Interviewer: The target is a bacterial MerR-family transcriptional regulator: MKVKIGELAKMTGCQVVTIRYYEKEGLLKRPERTERNYRLYGEEDMARLRFIRHCRQHGMSLDEIRTLLVYSDHPTGSCEWINALIRKHIEAVEQQIRDLEHLKAHLESLYHTCDGSREGGCGILKSLIDGGNCLYCQARQRRAGQEHP

The starting design is a 77-residue minibinder: GLSPEERELFEELFDRAYRLAKRFGRRLLRRLRRRYGYRYDRRHRRIVDDVQEAMMRRLYREILAIFGLDEDDEEQQ

Predicted complex (target, then binder):
Amino acid sequence: MKVKIGELAKMTGCQVVTIRYYEKEGLLKRPERTERNYRLYGEEDMARLRFIRHCRQHGMSLDEIRTLLVYSDHPTGSCEWINALIRKHIEAVEQQIRDLEHLKAHLESLYHTCDGSREGGCGILKSLIDGGNCLYCQARQRRAGQEHP
Amino acid sequence: GLSPEERELFEELFDRAYRLAKRFGRRLLRRLRRRYGYRYDRRHRRIVDDVQEAMMRRLYREILAIFGLDEDDEEQQ
């Protein structure tokens, strides 16, 4: 059973524009068209879209997903490149853990240097708000005149 | 529905939106790499993909508005 793009969007929880974007990106095959030129999608297209969305939810880039889909379309090779991609995903998760460990260590350092601040603010809270850069380091750089007032 | 001429314009606007999102994404990736290096390039690429998809959603909504359509109109293709 084939459906139009709007029904595919409802069935997959995906917006129409996202489906069309993935078509432009080459992640979905070009759809068949009706006599009135409407896009038609079958079960294979639905399964592929759900796979793409799942991979995105787990932090994969479109380039990584494209690589997986190329293999899925031409499964005559060994599984070594899939295992390598899985290993790279594991390494990415390990990197996220290290980043969190660095954040934790950074917070601990600020805790030992912050005693309630004479200026009414705690550097720990300001560092958390910066989202990846140390506000303490940035404030020191700004005191040195690196940015315009 | 859209006339054939309106559909052609709709598709041209969609293509322009796509090219704009991709151009912005390339500039954003270069900026992230210059500021934070390649150490976190997988995260940078994910961020760029998220931004590009968000830009497409916003630009698509604007295109729909030009033609008086809403997101429930299944005939946008």

Where does it sit?

Designer: Its first helix lies against target R20, Y21, K24 and E25. Its second runs past target V17, Y22, R56 and the stretch from G59 to E64. All structures and effects on binding here are computed predictions, not measurements.

Interviewer: So if I introduce E11Q into the binder, does binding go down?

Designer: Yes, it's predicted to drop. The salt bridge to target R20 becomes a hydrogen bond, and the pose shifts. A neutral amide is probably a poorer partner for that arginine.

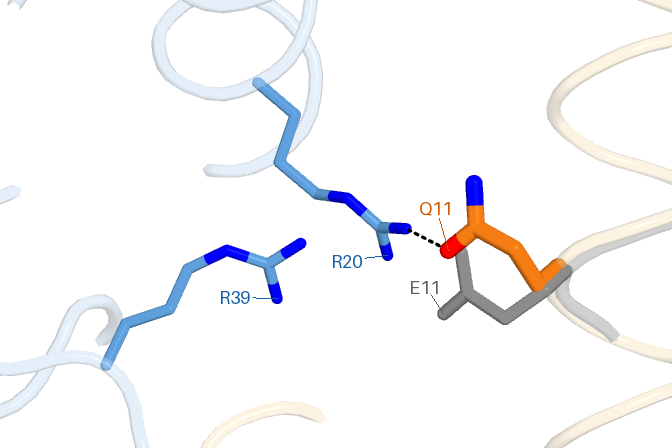
E11Q near target R20 and R39, with the old binder overlaid on the new pose, the old side chain gray, the new one orange and target residues blue. Dashes in these pictures mark polar contacts in a single prediction; the text goes by what most predictions agree on, which may be fewer bonds.

Interviewer: Should Y18H with E75Y and Q76D be avoided?

Designer: Yes, predicted binding drops. Histidine keeps the hydrogen bond to target E25 but stops packing against it. Position 75 stays peripheral, while D76 gains contacts with target V16, R20 and R39. No single substitution can take the blame.

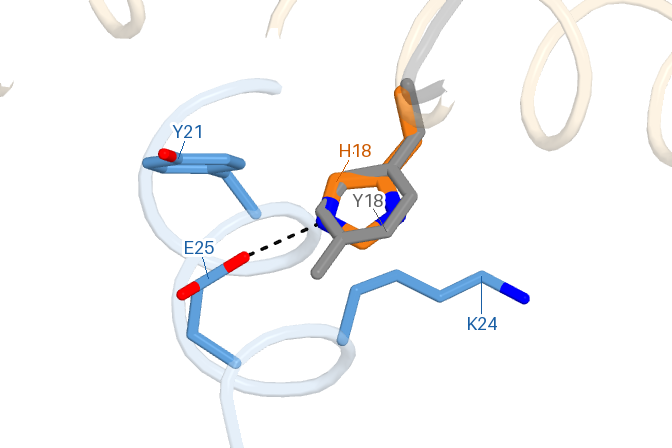
Y18H near target Y21, K24 and E25, with the old binder overlaid on the new pose.

Interviewer: What happens if we go with E11N and E75R?

Designer: Modelled binding gets weaker. R75 only grazes the target, and N11 trades the salt bridge to target R20 for a hydrogen bond. That echoes E11Q, suggesting the negative charge matters.

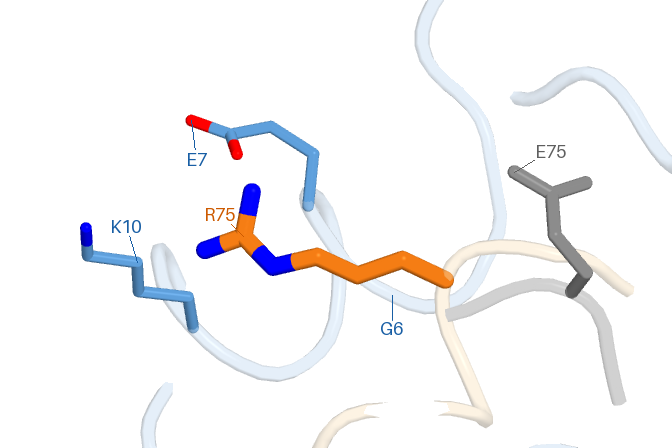
E75R near target G6, E7 and K10, with the old binder overlaid on the new pose.

Interviewer: Would Q77L be a gain or a loss?

Designer: Neither, as predicted. The hydrogen bond to target R39 uses the binder's backbone, so leucine can keep it. The pose shifts, adding a bond to target R33 but parting binder M56 from target V17. The starting design remains the baseline.

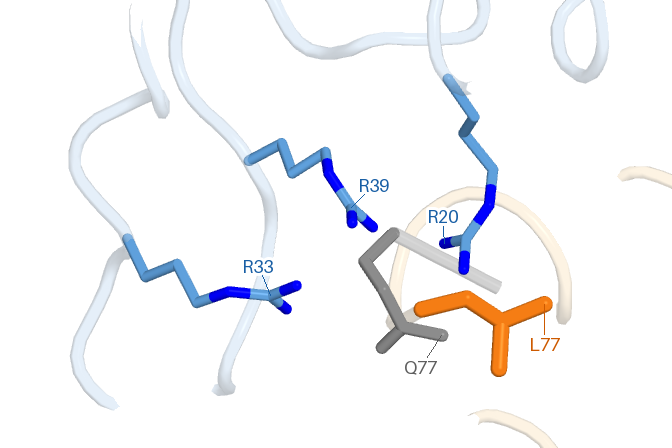
Q77L near target R20, R33 and R39, with the old binder overlaid on the new pose.

Interviewer: Gain, loss or no change from Y40R?

Designer: A predicted gain, and it becomes the baseline. In this loop, tyrosine brushes target D99 and arginine brushes target Q95. Such faint contacts don't explain the improvement.

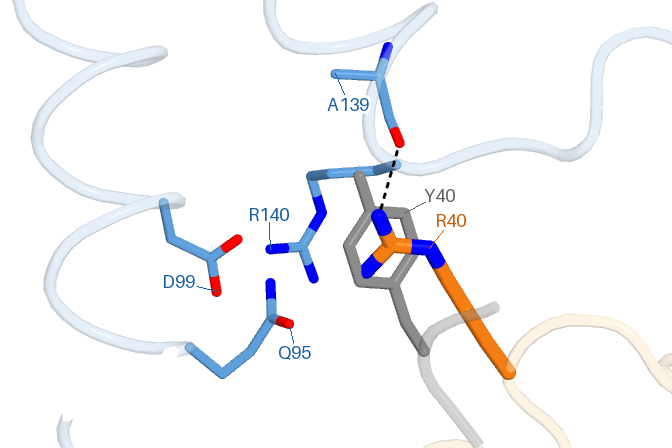
Y40R near target Q95, D99, A139 and R140.

Interviewer: Is the variant with Y18H, R39G and R42A an improvement over that baseline?

Designer: No, it's a predicted step backward. Alanine gives up R42's salt bridge to target E64 and its packing against target K88. H18 keeps tyrosine's contacts, and binder position 39 has no stable partner. Shortening R42 may hurt, though Y18H has now appeared in both this loss and an earlier one.

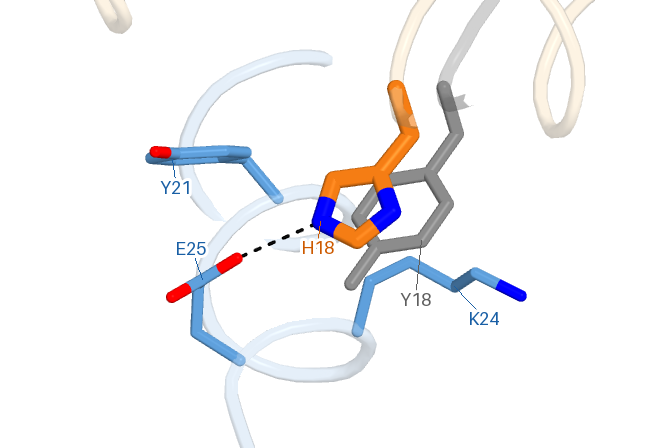
Y18H beside target Y21, K24 and E25.

Interviewer: If I introduce Q76M, does binding go down?

Designer: No, it's expected to hold steady. Methionine leaves target Y38 and only skims target I5, so glutamine's packing there seems dispensable. The baseline stays.

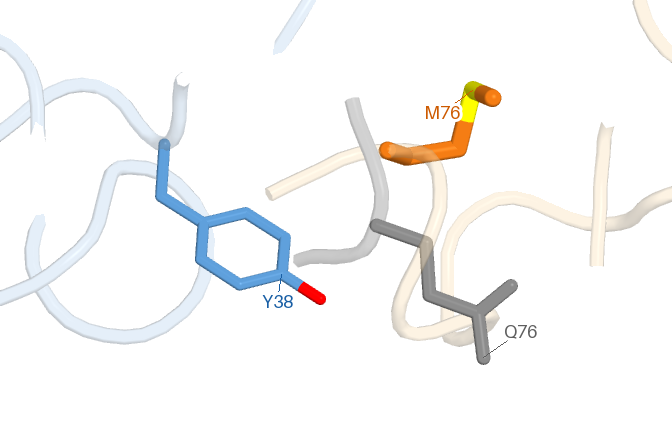
Q76M beside target Y38.

Interviewer: Should Y18F with Q77L be avoided?

Designer: On this baseline, yes: computed binding drops. Phenylalanine lies against target Y21, K24 and E25 but lacks the hydroxyl that bonds to E25. L77 keeps its backbone bond, while binder R42 loses packing against target E64. The cause isn't isolated.

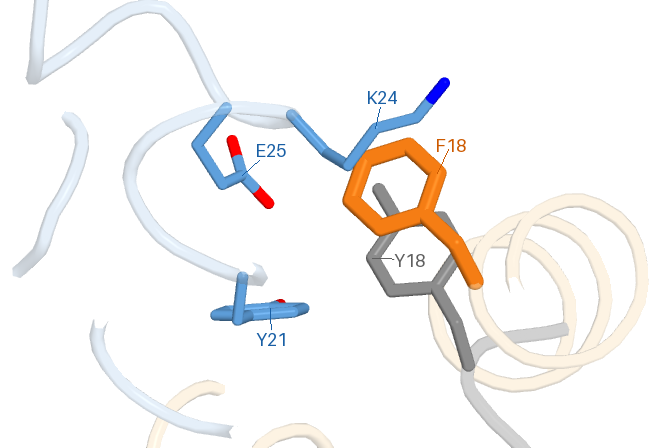
Y18F beside target Y21, K24 and E25.

Interviewer: What happens with K22E, R39K and R46A?

Designer: Predicted binding is roughly unchanged, so none is kept. Position 22 loses its salt bridge to target E25, position 39 stays unengaged, and position 46 moves from target G59 to S61. Either that bridge is expendable or the other changes compensate.

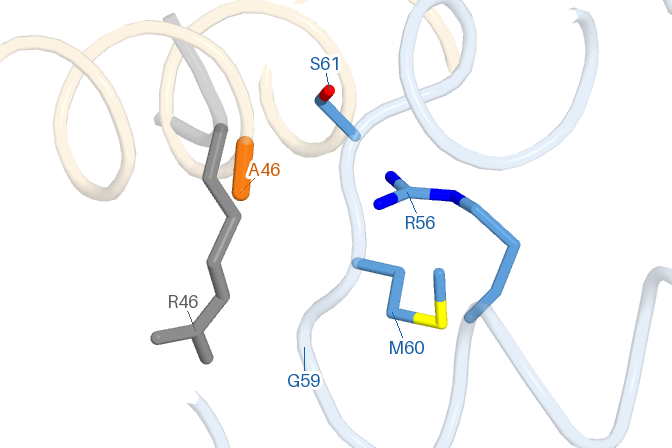
R46A near target R56, G59, M60 and S61.

Interviewer: Would D49I, E74Q and Q77N together be a gain or a loss?

Designer: A large predicted loss, with no reliable placement of the binder. In the baseline, D49 hydrogen-bonds to the backbone of target L62, E74 rests against target V16, and Q77's backbone bonds to target R39. Isoleucine's side chain cannot hydrogen-bond, which makes D49I a suspect, though an unproven one.

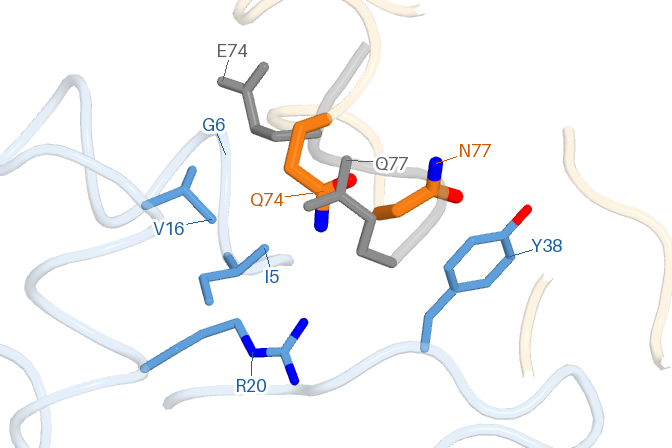
Q77N and E74Q overlaid on the earlier design's pose, near target I5, G6, V16, R20 and Y38.

Interviewer: Gain, loss or no change from R39G with R42L?

Designer: No predicted change, and the baseline stays. Position 39 still has no lasting contact. Leucine loses the salt bridge to target E64 but, unlike alanine, still reaches target K88. Bulk may matter more than charge at 42.

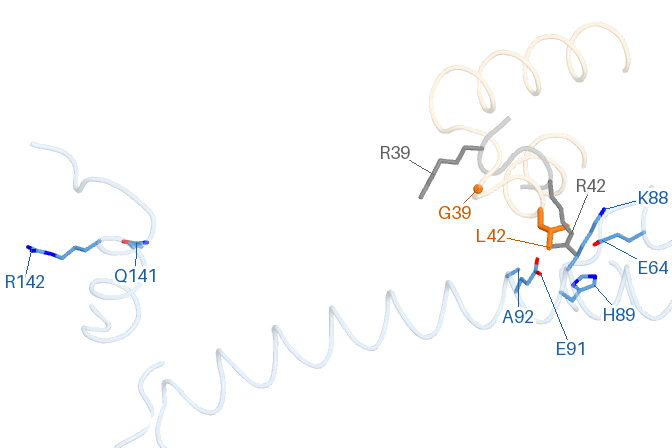
R42L and R39G with target residues including E64, K88, H89 and A92.

Interviewer: Is the variant with R42L, R46V and E53M an improvement?

Designer: Yes, a predicted improvement, and all three carry forward. L42 lies against target E64 and K88, and V46 against target S61. M53 gives up a hydrogen bond to target Y22 and a salt bridge to target R56, but nestles among target T18, Y21 and Y22. Binder D49 now pairs with that arginine. A flexible, nonpolar methionine plausibly suits the aromatic patch, though the credit belongs to the set.

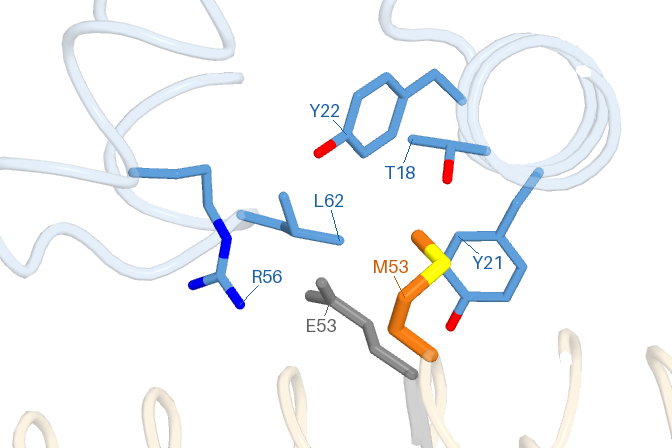
E53M among target T18, Y21, Y22, R56 and L62.

Interviewer: If I introduce R40E and Y60Q, does binding go down?

Designer: Yes, predicted binding falls sharply, and no dependable pose emerges. Baseline R40 sits near the like charge of target R143, so an acid might look helpful. But Y60Q also removes the ring resting on target V17. Either substitution could be responsible.

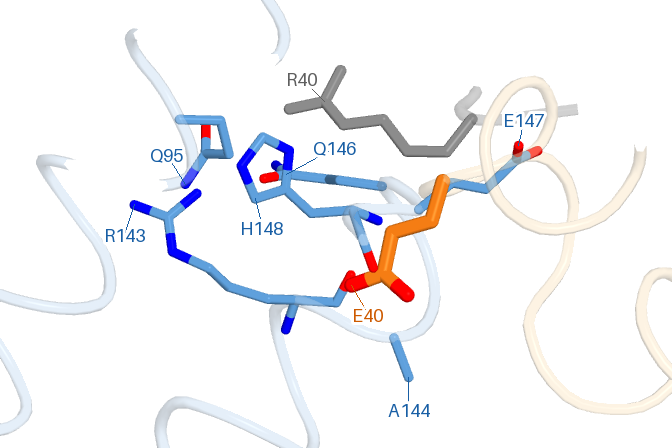
R40E overlaid on the earlier design's pose, with target residues including Q95, R143 and E147.

Interviewer: Should F14L with D50E and E74M be avoided?

Designer: Yes, modelled binding drops steeply. L14 still meets target R20 and K24, E50 still pairs with target R56, and M74 makes only glancing contact. Yet the pose shifts, breaking binder R45's salt bridge to target D63 and packing against target T18 and V17. Changing side-chain size may disturb the wider fit even when local contacts survive.

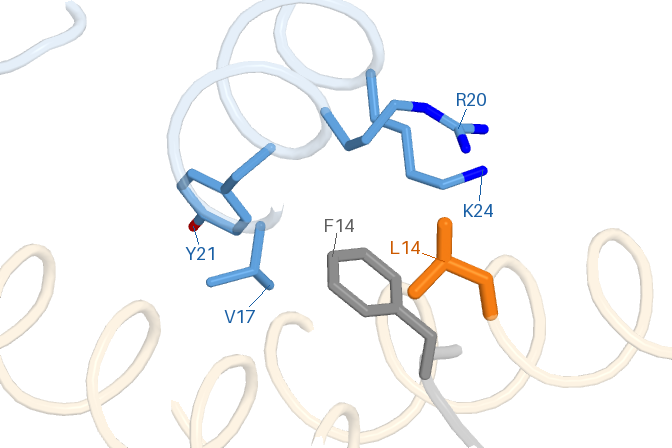
F14L near target V17, R20, Y21 and K24.

Interviewer: What happens if we go with Y18F and R43Q?

Designer: Predicted binding improves, and both join the baseline. F18 keeps the packing against target Y21, K24 and E25 without the hydrogen bond. Q43 lightly touches target A92 and Q96, where arginine had no stable contact, and binder E11 gains a salt bridge to target R39. Y18F was part of a loss earlier, so its effect may depend on the surrounding sequence, or Q43 may supply the benefit.

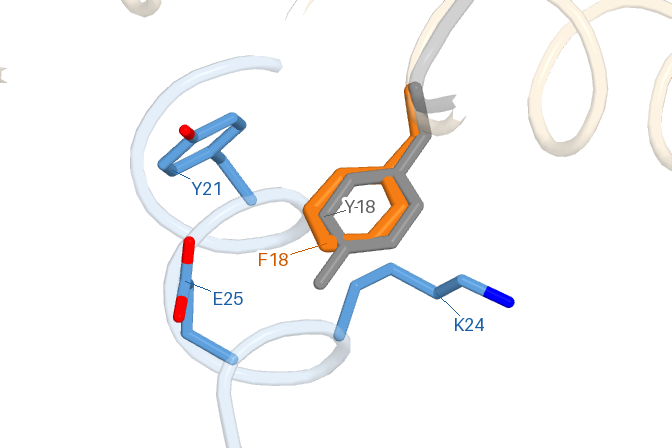
Y18F beside target Y21, K24 and E25.

Interviewer: Would K22R with Y60Q be a gain or a loss?

Designer: A large predicted loss. R22 keeps the salt bridge to target E25 and Q60 still meets target V17, though binder R57 loses its hydrogen bond to target T18. That hardly explains the size of the drop. Both variants containing Y60Q fare very badly, which suggests the ring matters.

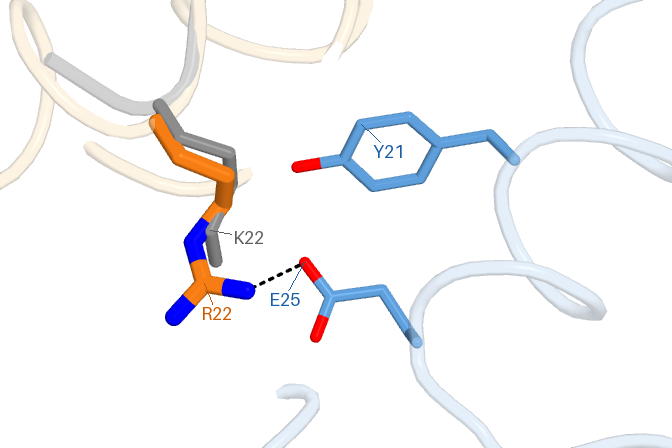
K22R beside target Y21 and E25.

Interviewer: Gain, loss or no change from R40T with R57H?

Designer: A predicted loss. In this baseline R40 forms a salt bridge with target D99, whereas threonine only grazes target Q96. H57 preserves arginine's contacts with target Q15, V17 and T18, so position 40 is the likelier cause.

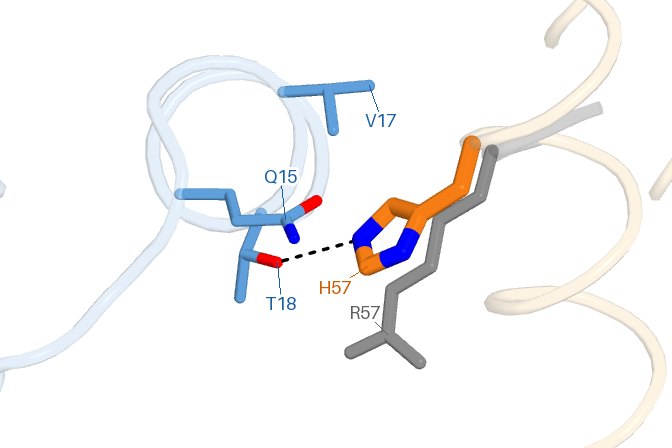
R57H near target Q15, V17 and T18.

Interviewer: Which design comes out best overall?

Designer: The one carrying Y18F, Y40R, R42L, R43Q, R46V and E53M. It's predicted to bind far better than the start, with a confidently modelled interface: GLSPEERELFEELFDRAFRLAKRFGRRLLRRLRRRYGYRRDLQHRVIVDDVQMAMMRRLYREILAIFGLDEDDEEQQ

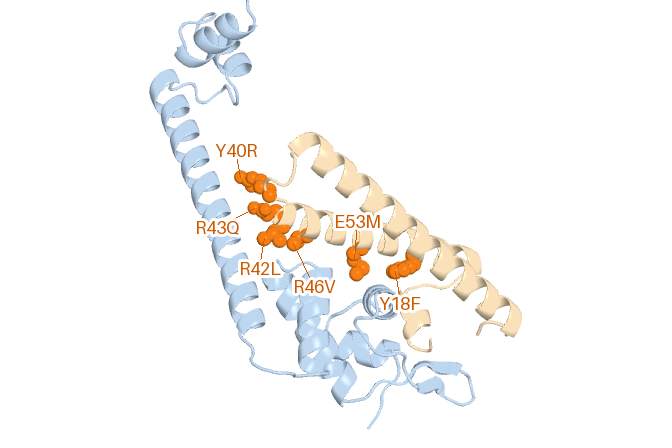
The whole final complex, with the target pale blue, the binder pale orange and side chains that differ from the start as orange spheres.

Interviewer: So what does this target want from a binder?

Designer: The predictions favor nonpolar packing bordered by complementary charges. Binder F14, F18, M53, M56 and Y60 cover the target helix from V17 to E25, with rings at 14, 18 and 60 and methionines against its tyrosines. Binder acids E11 and D15 meet target R20, R39 and K24, while binder D49 and D50 pair with target R56. Binder arginines at 40 and 45 reach target D99 and D63, and binder R57 hydrogen-bonds to target Q15 and T18. Positions 42 and 46 accept nonpolar side chains, and 76 and 77 tolerate some change.

The predictions argue against neutralizing binder E11. They also disfavor combinations that put histidine at 18, strip the ring from 14 or 60, replace the aspartates at 49 or 50, or remove the arginine at 40, although none of those substitutions is assessed alone.